User: A leucine on a loop of my target, a bacterial DUF4160 domain-containing protein, lies in the site that a nanobody is designed to cover.

The target is: MPIISMFYGILIRMFFYDTDKHNVPHIHAEFQGDVGVYSIPDGELLAGKLPPKKQKMVVAWIAIHEDELLADWNLAANGKKPFTIRGLDQ

The starting nanobody is: QVQLQESGGGLVQPGGSLRLSCAASGFALGNYFMSWVRQAPGEGREWVSSIARKGNHKYYADSVKGRFTIARDNVKNTLYLLMDSLKSDDTAVYYCARGHPELGSDSWGQGTQVTVSS

In silico complex, binder last:
Amino acid sequence: MPIISMFYGILIRMFFYDTDKHNVPHIHAEFQGDVGVYSIPDGELLAGKLPPKKQKMVVAWIAIHEDELLADWNLAANGKKPFTIRGLDQ
Amino acid sequence: QVQLQESGGGLVQPGGSLRLSCAASGFALGNYFMSWVRQAPGEGREWVSSIARKGNHKYYADSVKGRFTIARDNVKNTLYLLMDSLKSDDTAVYYCARGHPELGSDSWGQGTQVTVSS
């Protein structure tokens, strides 16, 4: 599961071998062993959790990059590697 | 103890309507992303619909979009699926689930049977 961004100790990953285009678009955010799964572009917590301050950063990052994330999701849903997206600290 | 109890299924003619309910106990429904999943005889489970914790985002499989409506009442701790324009292909056991079934649902109900038959 490739890393598509990182910022403030958070790693963002996206699956790219899933062919189900009708699933809820999502990313995985990891921080110090915690994993939260968030919808894109809505930023809803689908599974897991992060510390509240880190969750706010992830949701803000999703809102900033929603078009890029949906383009990456389309690649991933077709079995192609998503591109990296700049982090909040860039 | 986390429990989910589906109800409202039944036998209905094509084009008919049903409302499914999912009563939650042992947790506050308003803290969770919730889903409906169905399983037809001899098939795997199929994701149907999901709803955000506050109800402000709703998601549907293409096969049900425009015909089904997911809803939640966090005060009554209940999840709903309003099904209109039912087809024979909608015949299945319907389950509510906490979370998304493909991303790590941690609780499931016992299911309610929906049969669409002429």
């Amino acid at each position: 599961m490739p890393i598509i961004s990182m910022f403030y100790g958070i790693l963002i990953r996206m699956f790219f071998y899933d062919t189900d285009k009708h699933n809820v678009p999502h990313i995985h955010a990891e921080f110090q062993g915690d994993v939260g799964v968030y919808s894109i572009p809505d930023g809803e917590l689908l599974a897991g959790k992060l510390p509240p301050k880190k969750q706010k950063m992830v949701v803000a990052w999703i809102a900033i990059h929603e078009d890029e994330l949906l383009a990456d999701w389309n690649l991933a849903a077709n079995g192609k590697k998503p591109f990296t997206i700049r982090g909040l600290d860039q | 103890q986390v429990q989910l109890q589906e109800s409202g299924g039944g036998l209905v003619q094509p084009g008919g309507s049903l409302r499914l309910s999912c009563a939650a106990s042992g947790f506050a429904l308003g803290n969770y992303f919730m889903s409906w999943v169905r399983q037809a005889p001899g098939e795997g489970r199929e994701w149907v619909s999901s709803i955000a914790r506050k109800g402000n985002h709703k998601y549907y499989a293409d096969s049900v979009k425009g015909r089904f409506t997911i809803a939640r009442d966090n005060v009554k701790n209940t999840l709903y699926l309003l099904m209109d324009s039912l087809k024979s292909d909608d015949t299945a056991v319907y389950y509510c689930a906490r979370g998304h079934p493909e991303l790590g649902s941690d609780s499931w109900g016992q299911g309610t049977q929906v049969t669409v038959s002429s």

How do they meet?

Model: That leucine is L46, counting sequentially along each chain rather than by an antibody scheme. The binder's F33 and L103 rest against it, while its Y59 and H100 touch the target's V24. The binder's CDR2 loop faces two acidic target residues, D42 and E44. None of these binders has been made or assayed; all structures and outcomes are computed. Each candidate is compared with the reference, the best design so far.

User: What does L103->D do in CDR3?

Model: Predicted binding is far weaker. The binder's leucine nestles against the target's H26, V37 and L46, whereas with aspartate the nanobody cannot be placed reliably. Burying a charge against this largely nonpolar patch probably costs too much.

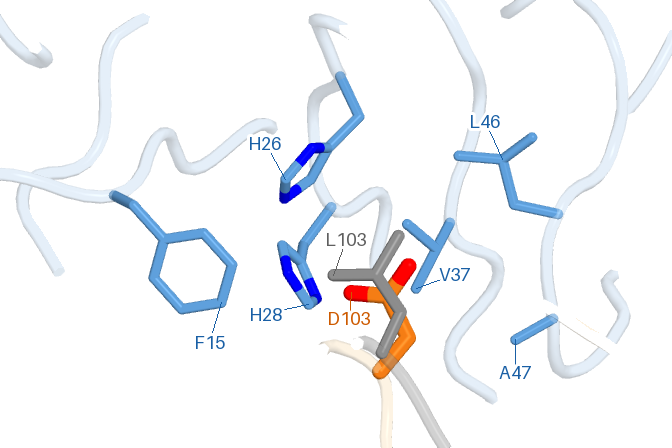
L103->D near target H26, V37 and L46, with the old side chain gray, the new one orange and target residues blue. Dashes in these pictures mark polar contacts in a single prediction; the text follows the consensus of the predictions, so the two can differ.

User: And F33->M, in CDR1?

Model: This swap is predicted to be very damaging. The phenylalanine lies against target L46, and the methionine candidate has no dependable binding position. A flexible chain may be a poor substitute for a flat, rigid ring, though both are hydrophobic.

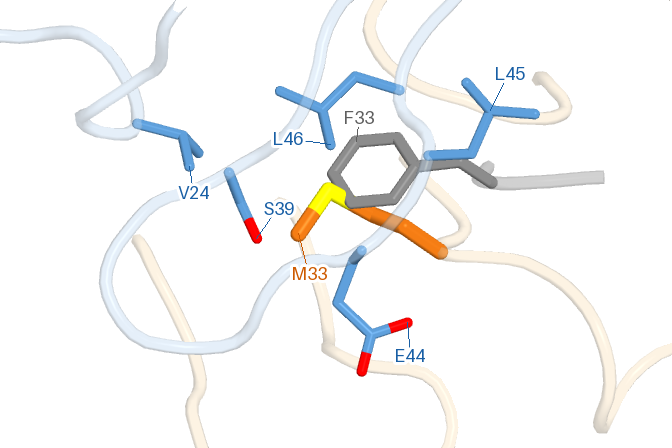
F33->M beside target V24, E44 and L46.

User: How about Y59->K in CDR2?

Model: The modelled interaction gets much weaker. Tyrosine covers target V24 and hydrogen-bonds to D42; with lysine, no trustworthy arrangement emerges. Lysine could in principle pair with an acid, so the missing ring is the likelier problem.

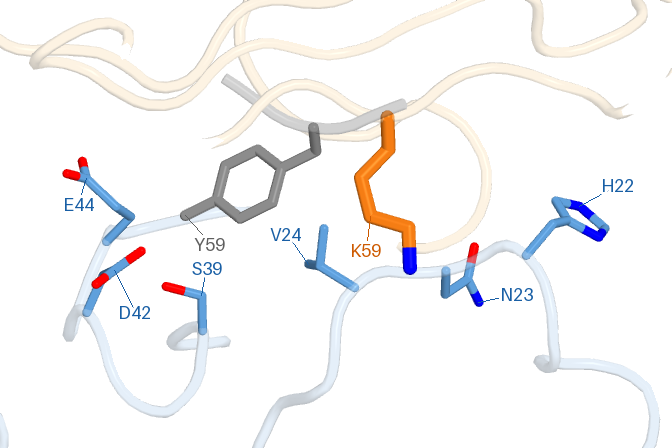
Y59->K with target N23, V24 and D42.

User: What happens with L103->F?

Model: It is predicted to be tolerated, with no real change, so the reference keeps leucine. Phenylalanine retains the contacts with target H26, V37 and L46 and also reaches H28 and A47. The patch seems to accept either hydrophobic side chain, and touching more residues brings no evident benefit.

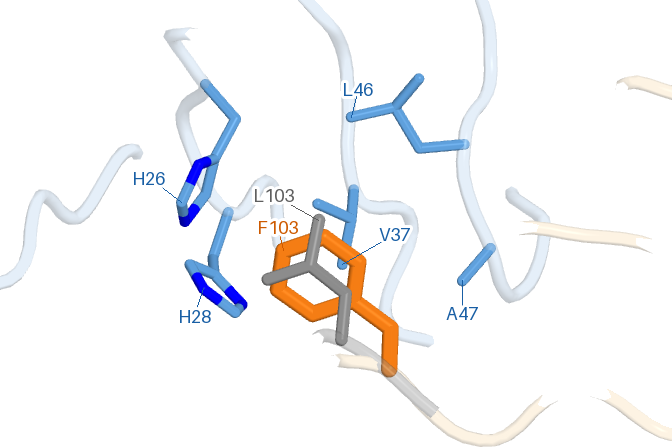
L103->F among target H26, H28, V37, L46 and A47.

User: What about H100->Y, also in CDR3?

Model: Predicted binding is stronger, and this candidate becomes the reference. Histidine simply leans on target V24. Tyrosine keeps that contact, hydrogen-bonds to the V24 backbone and touches L46, while its own backbone bonds to that of L46. The larger ring plausibly helps tie the binder to both target loops.

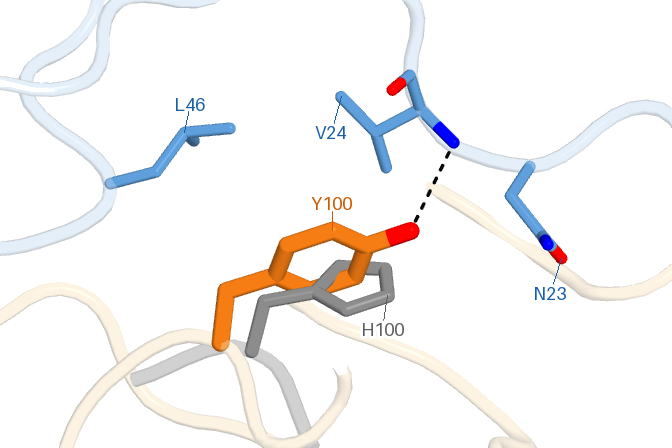
H100->Y next to target N23, V24 and L46.

User: From there, what does Y100->F do?

Model: The predicted effect is negative. Phenylalanine touches target N23, V24 and L46, but both hydrogen bonds disappear, and the binder's L103 loses touch with target H26. Since only a hydroxyl is removed, that group probably helps seat the whole loop.

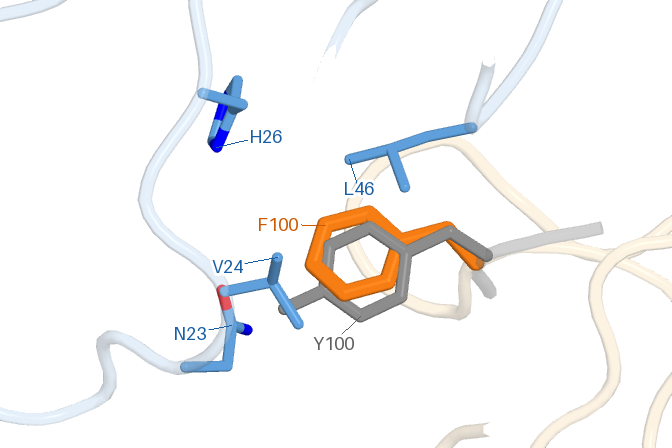
Y100->F with target N23, V24, H26 and L46.

User: And Y100->K?

Model: Lysine is predicted to impair binding, so tyrosine stays. It keeps the target V24 contact and the backbone bond with L46, but hydrogen-bonds to N23 in place of V24 and no longer lies against L46. Elsewhere, binder R53 and D62 gain bonds to target E44 and H22 respectively, while binder L103 leaves target V37. The added polar contacts apparently cannot replace the lost packing.

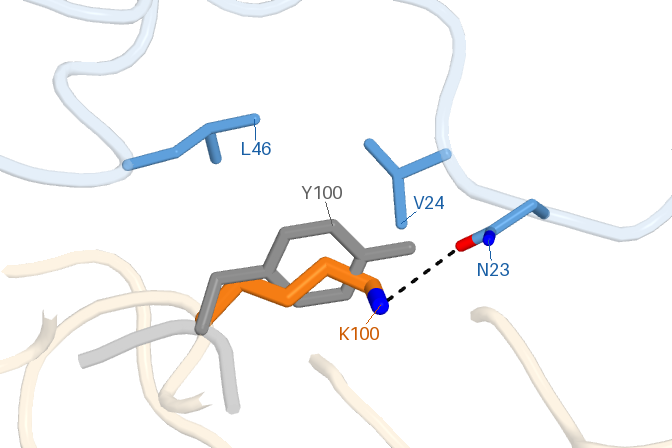
Y100->K beside target N23, V24 and L46.

User: What comes of A52->N in CDR2?

Model: The swap is predicted to be advantageous, and N52 joins Y100 in the reference. Alanine touches target E44, whereas asparagine hydrogen-bonds to D42, a natural partner for its amide.

Its neighbours shift too. Binder F33 gains target V24, and binder R53 settles against E44 with a backbone hydrogen bond. Binder W47 loses its packing with V24, H57 its packing with D42, and Y59 its bond to D42. The benefit may come from this rearrangement as well as the new bond.

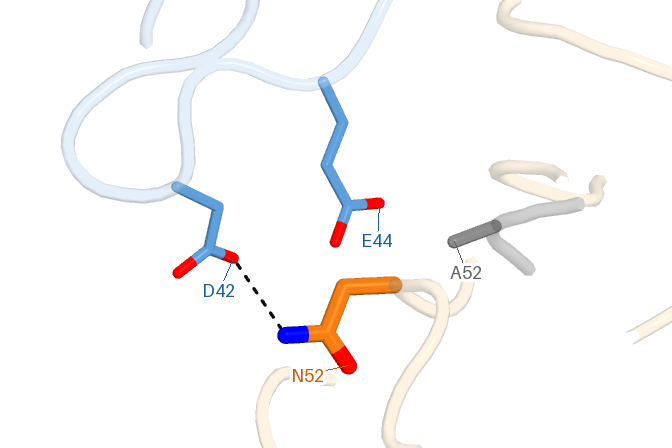
A52->N near target D42 and E44.

User: Next door, how does R53->N fare?

Model: Predicted binding is much weaker. Both residues lie against target E44 and make a backbone hydrogen bond to it, so the contacts do not explain the drop. Losing a positive charge beside an acidic loop is a possible cause.

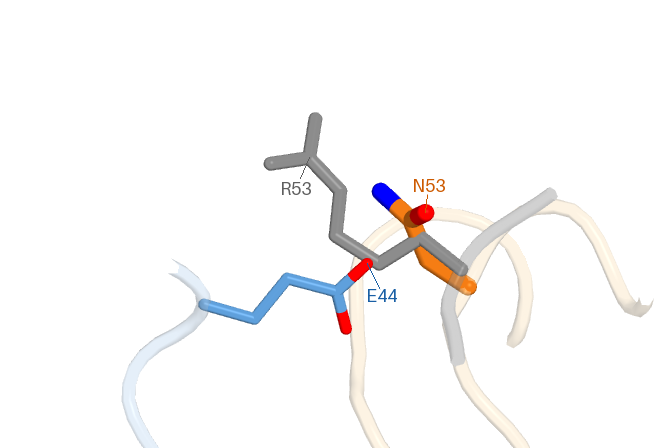
R53->N beside target E44.

User: What does F33->M do on this reference?

Model: Its predicted effect is strongly negative. This time methionine is placed against target V24 and L46, just like phenylalanine. Binder Y59 gains a contact with target P25, and binder Y60 loses a backbone bond to target N23. Those shifts hardly account for so large a loss, but the two methionine candidates together suggest that the ring's shape matters.

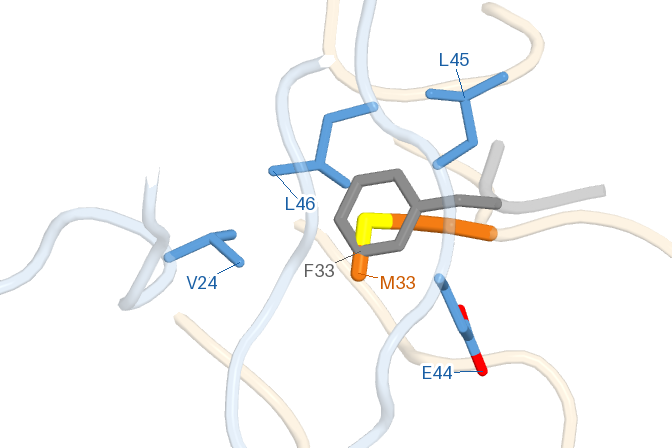
F33->M with target V24, E44, L45 and L46.

User: How about R53->K?

Model: Predicted binding is about the same, and the reference keeps arginine. Lysine reproduces the packing and the backbone bond with target E44. Set beside the asparagine result, this suggests that length, positive charge or both count here.

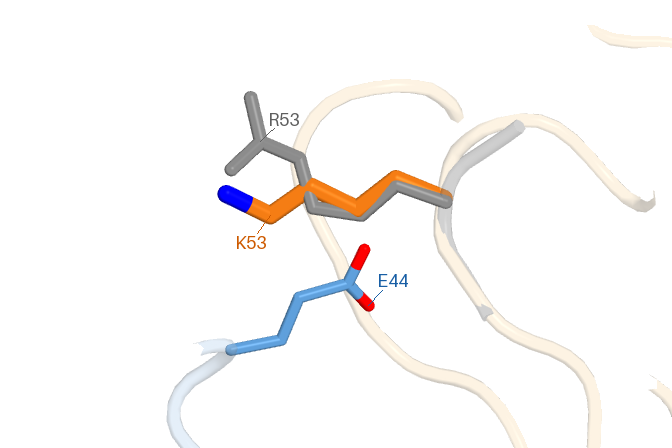
R53->K next to target E44.

User: And H57->R, further along CDR2?

Model: The modelled interaction gets stronger, so R57 is carried forward. Histidine offers target D42 a hydrogen bond. Arginine forms a salt bridge with it and lies along both P41 and D42. Its reach and dependable positive charge probably suit this acidic loop better than a short, mostly neutral ring.

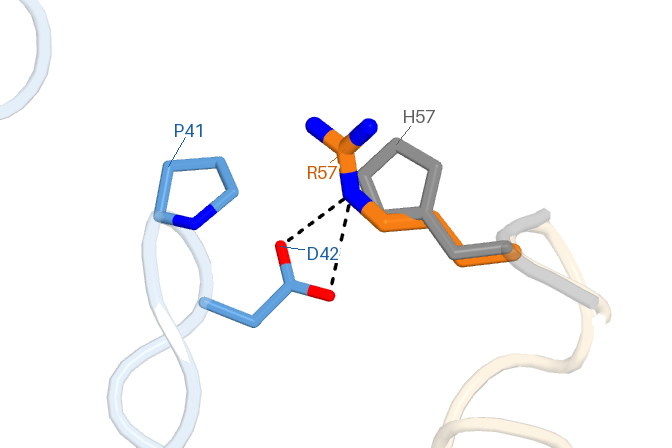
H57->R near target P41 and D42.

User: With R57 present, what does R53->K do?

Model: It is predicted to be tolerated, leaving the reference unchanged. R53 now has a salt bridge with target E44, which lysine lacks, although lysine keeps the packing and backbone bond. That particular bridge therefore seems dispensable when a long, positive side chain remains.

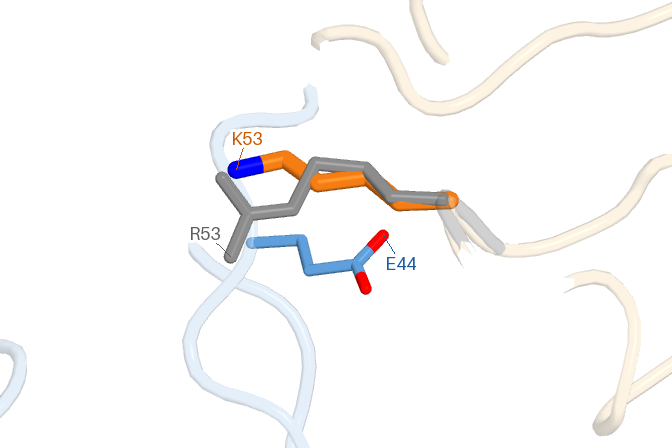
R53->K with target E44.

User: What about G99->Y in CDR3?

Model: This is predicted to impair binding severely. Glycine only grazes target L46, and the tyrosine candidate finds no convincing placement. There may be no room for a ring, or the loop may need a backbone shape that glycine adopts easily.

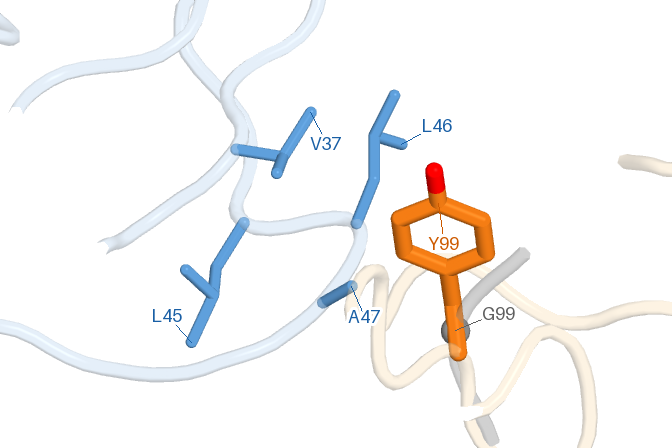
G99->Y laid onto the earlier design's pose, near target V37, L45, L46 and A47.

User: How does R53->H turn out?

Model: The modelled interaction gets far weaker. Histidine keeps the packing and backbone bond with target E44, but an ordinary hydrogen bond replaces the salt bridge. Lysine also lacks that bridge at no apparent cost, so the likelier explanation is that histidine, like asparagine, is shorter and largely uncharged.

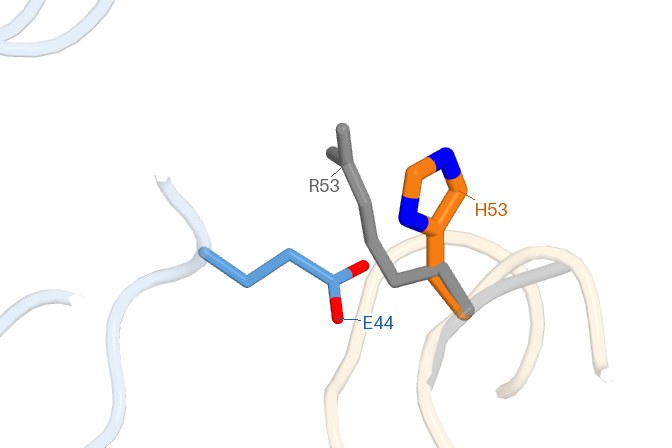
R53->H beside target E44.

User: What is the effect of Y100->R?

Model: Predicted binding is weaker. In this reference, tyrosine touches target H22, V24 and L46 and hydrogen-bonds to H22. Arginine retains only the V24 contact and the backbone bond with L46, although binder L103 regains target L46. As with lysine, a flexible, charged chain seems unable to stand in for a ring tipped with a hydroxyl.

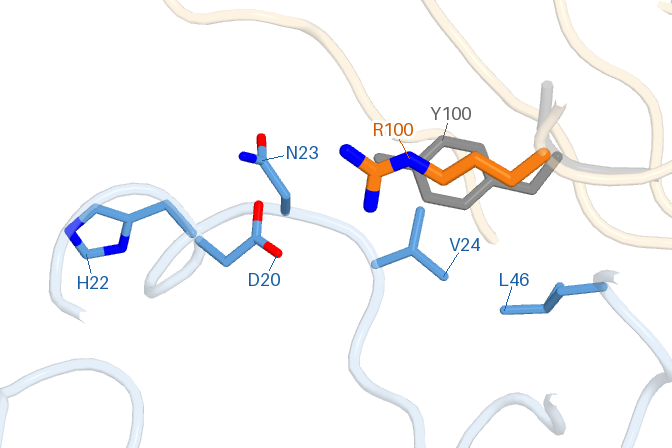
Y100->R among target D20, H22, N23, V24 and L46.

User: And G104->L, in CDR3?

Model: It is predicted to be highly damaging, so glycine stays. Glycine just brushes target L46 and A47, while leucine makes no consistent contact with the target; binder D62 gains a bond to target N23. The contacts leave the loss unexplained, though a bulky residue might distort the loop next to binder L103.

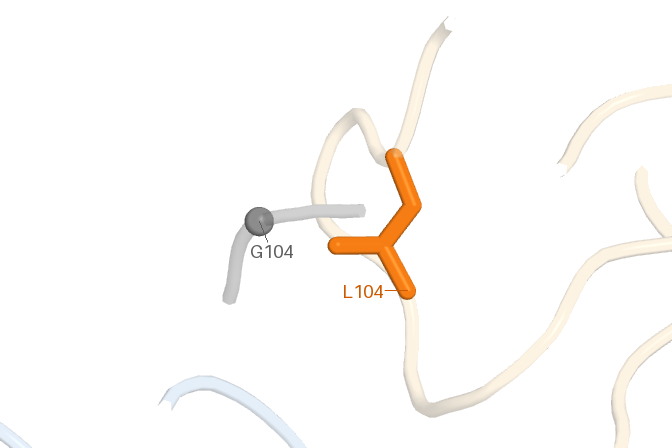
G104->L with the old binder laid onto the new pose and no target residue near enough to draw.

User: Which design ranks highest overall?

Model: The one carrying A52->N, H57->R and H100->Y. Its predicted binding is far stronger than the starting nanobody's, and its interface is modelled with moderate confidence.

Its sequence is: QVQLQESGGGLVQPGGSLRLSCAASGFALGNYFMSWVRQAPGEGREWVSSINRKGNRKYYADSVKGRFTIARDNVKNTLYLLMDSLKSDDTAVYYCARGYPELGSDSWGQGTQVTVSS

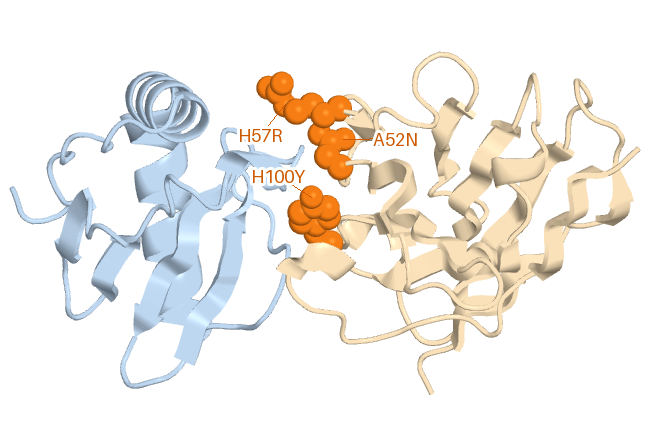
The whole final complex, with the target pale blue, the binder pale orange and the side chains that differ from the start as orange spheres.

User: So what does this target want from a binder?

Model: The predictions favor hydrophobic cover for the target's V24, V37 and L46. On the binder, that means a ring at F33 across V24 and L46, another at Y59 against V24, and leucine or phenylalanine at 103 against H26 and V37. At binder position 100 they prefer tyrosine, which combines packing with hydrogen bonds to target H22 and the L46 backbone.

For the target's acidic loop, they favor hydrogen-bond donors and positive charge: binder N52 and R57 facing D42, and arginine or lysine at 53 facing E44.

They argue against an acid at binder position 103, flexible chains in place of the rings at 33, 59 and 100, removing the Y100 hydroxyl, and shorter, neutral residues at 53. They also favor keeping bulk away from binder G99 and G104, however little those glycines touch the target.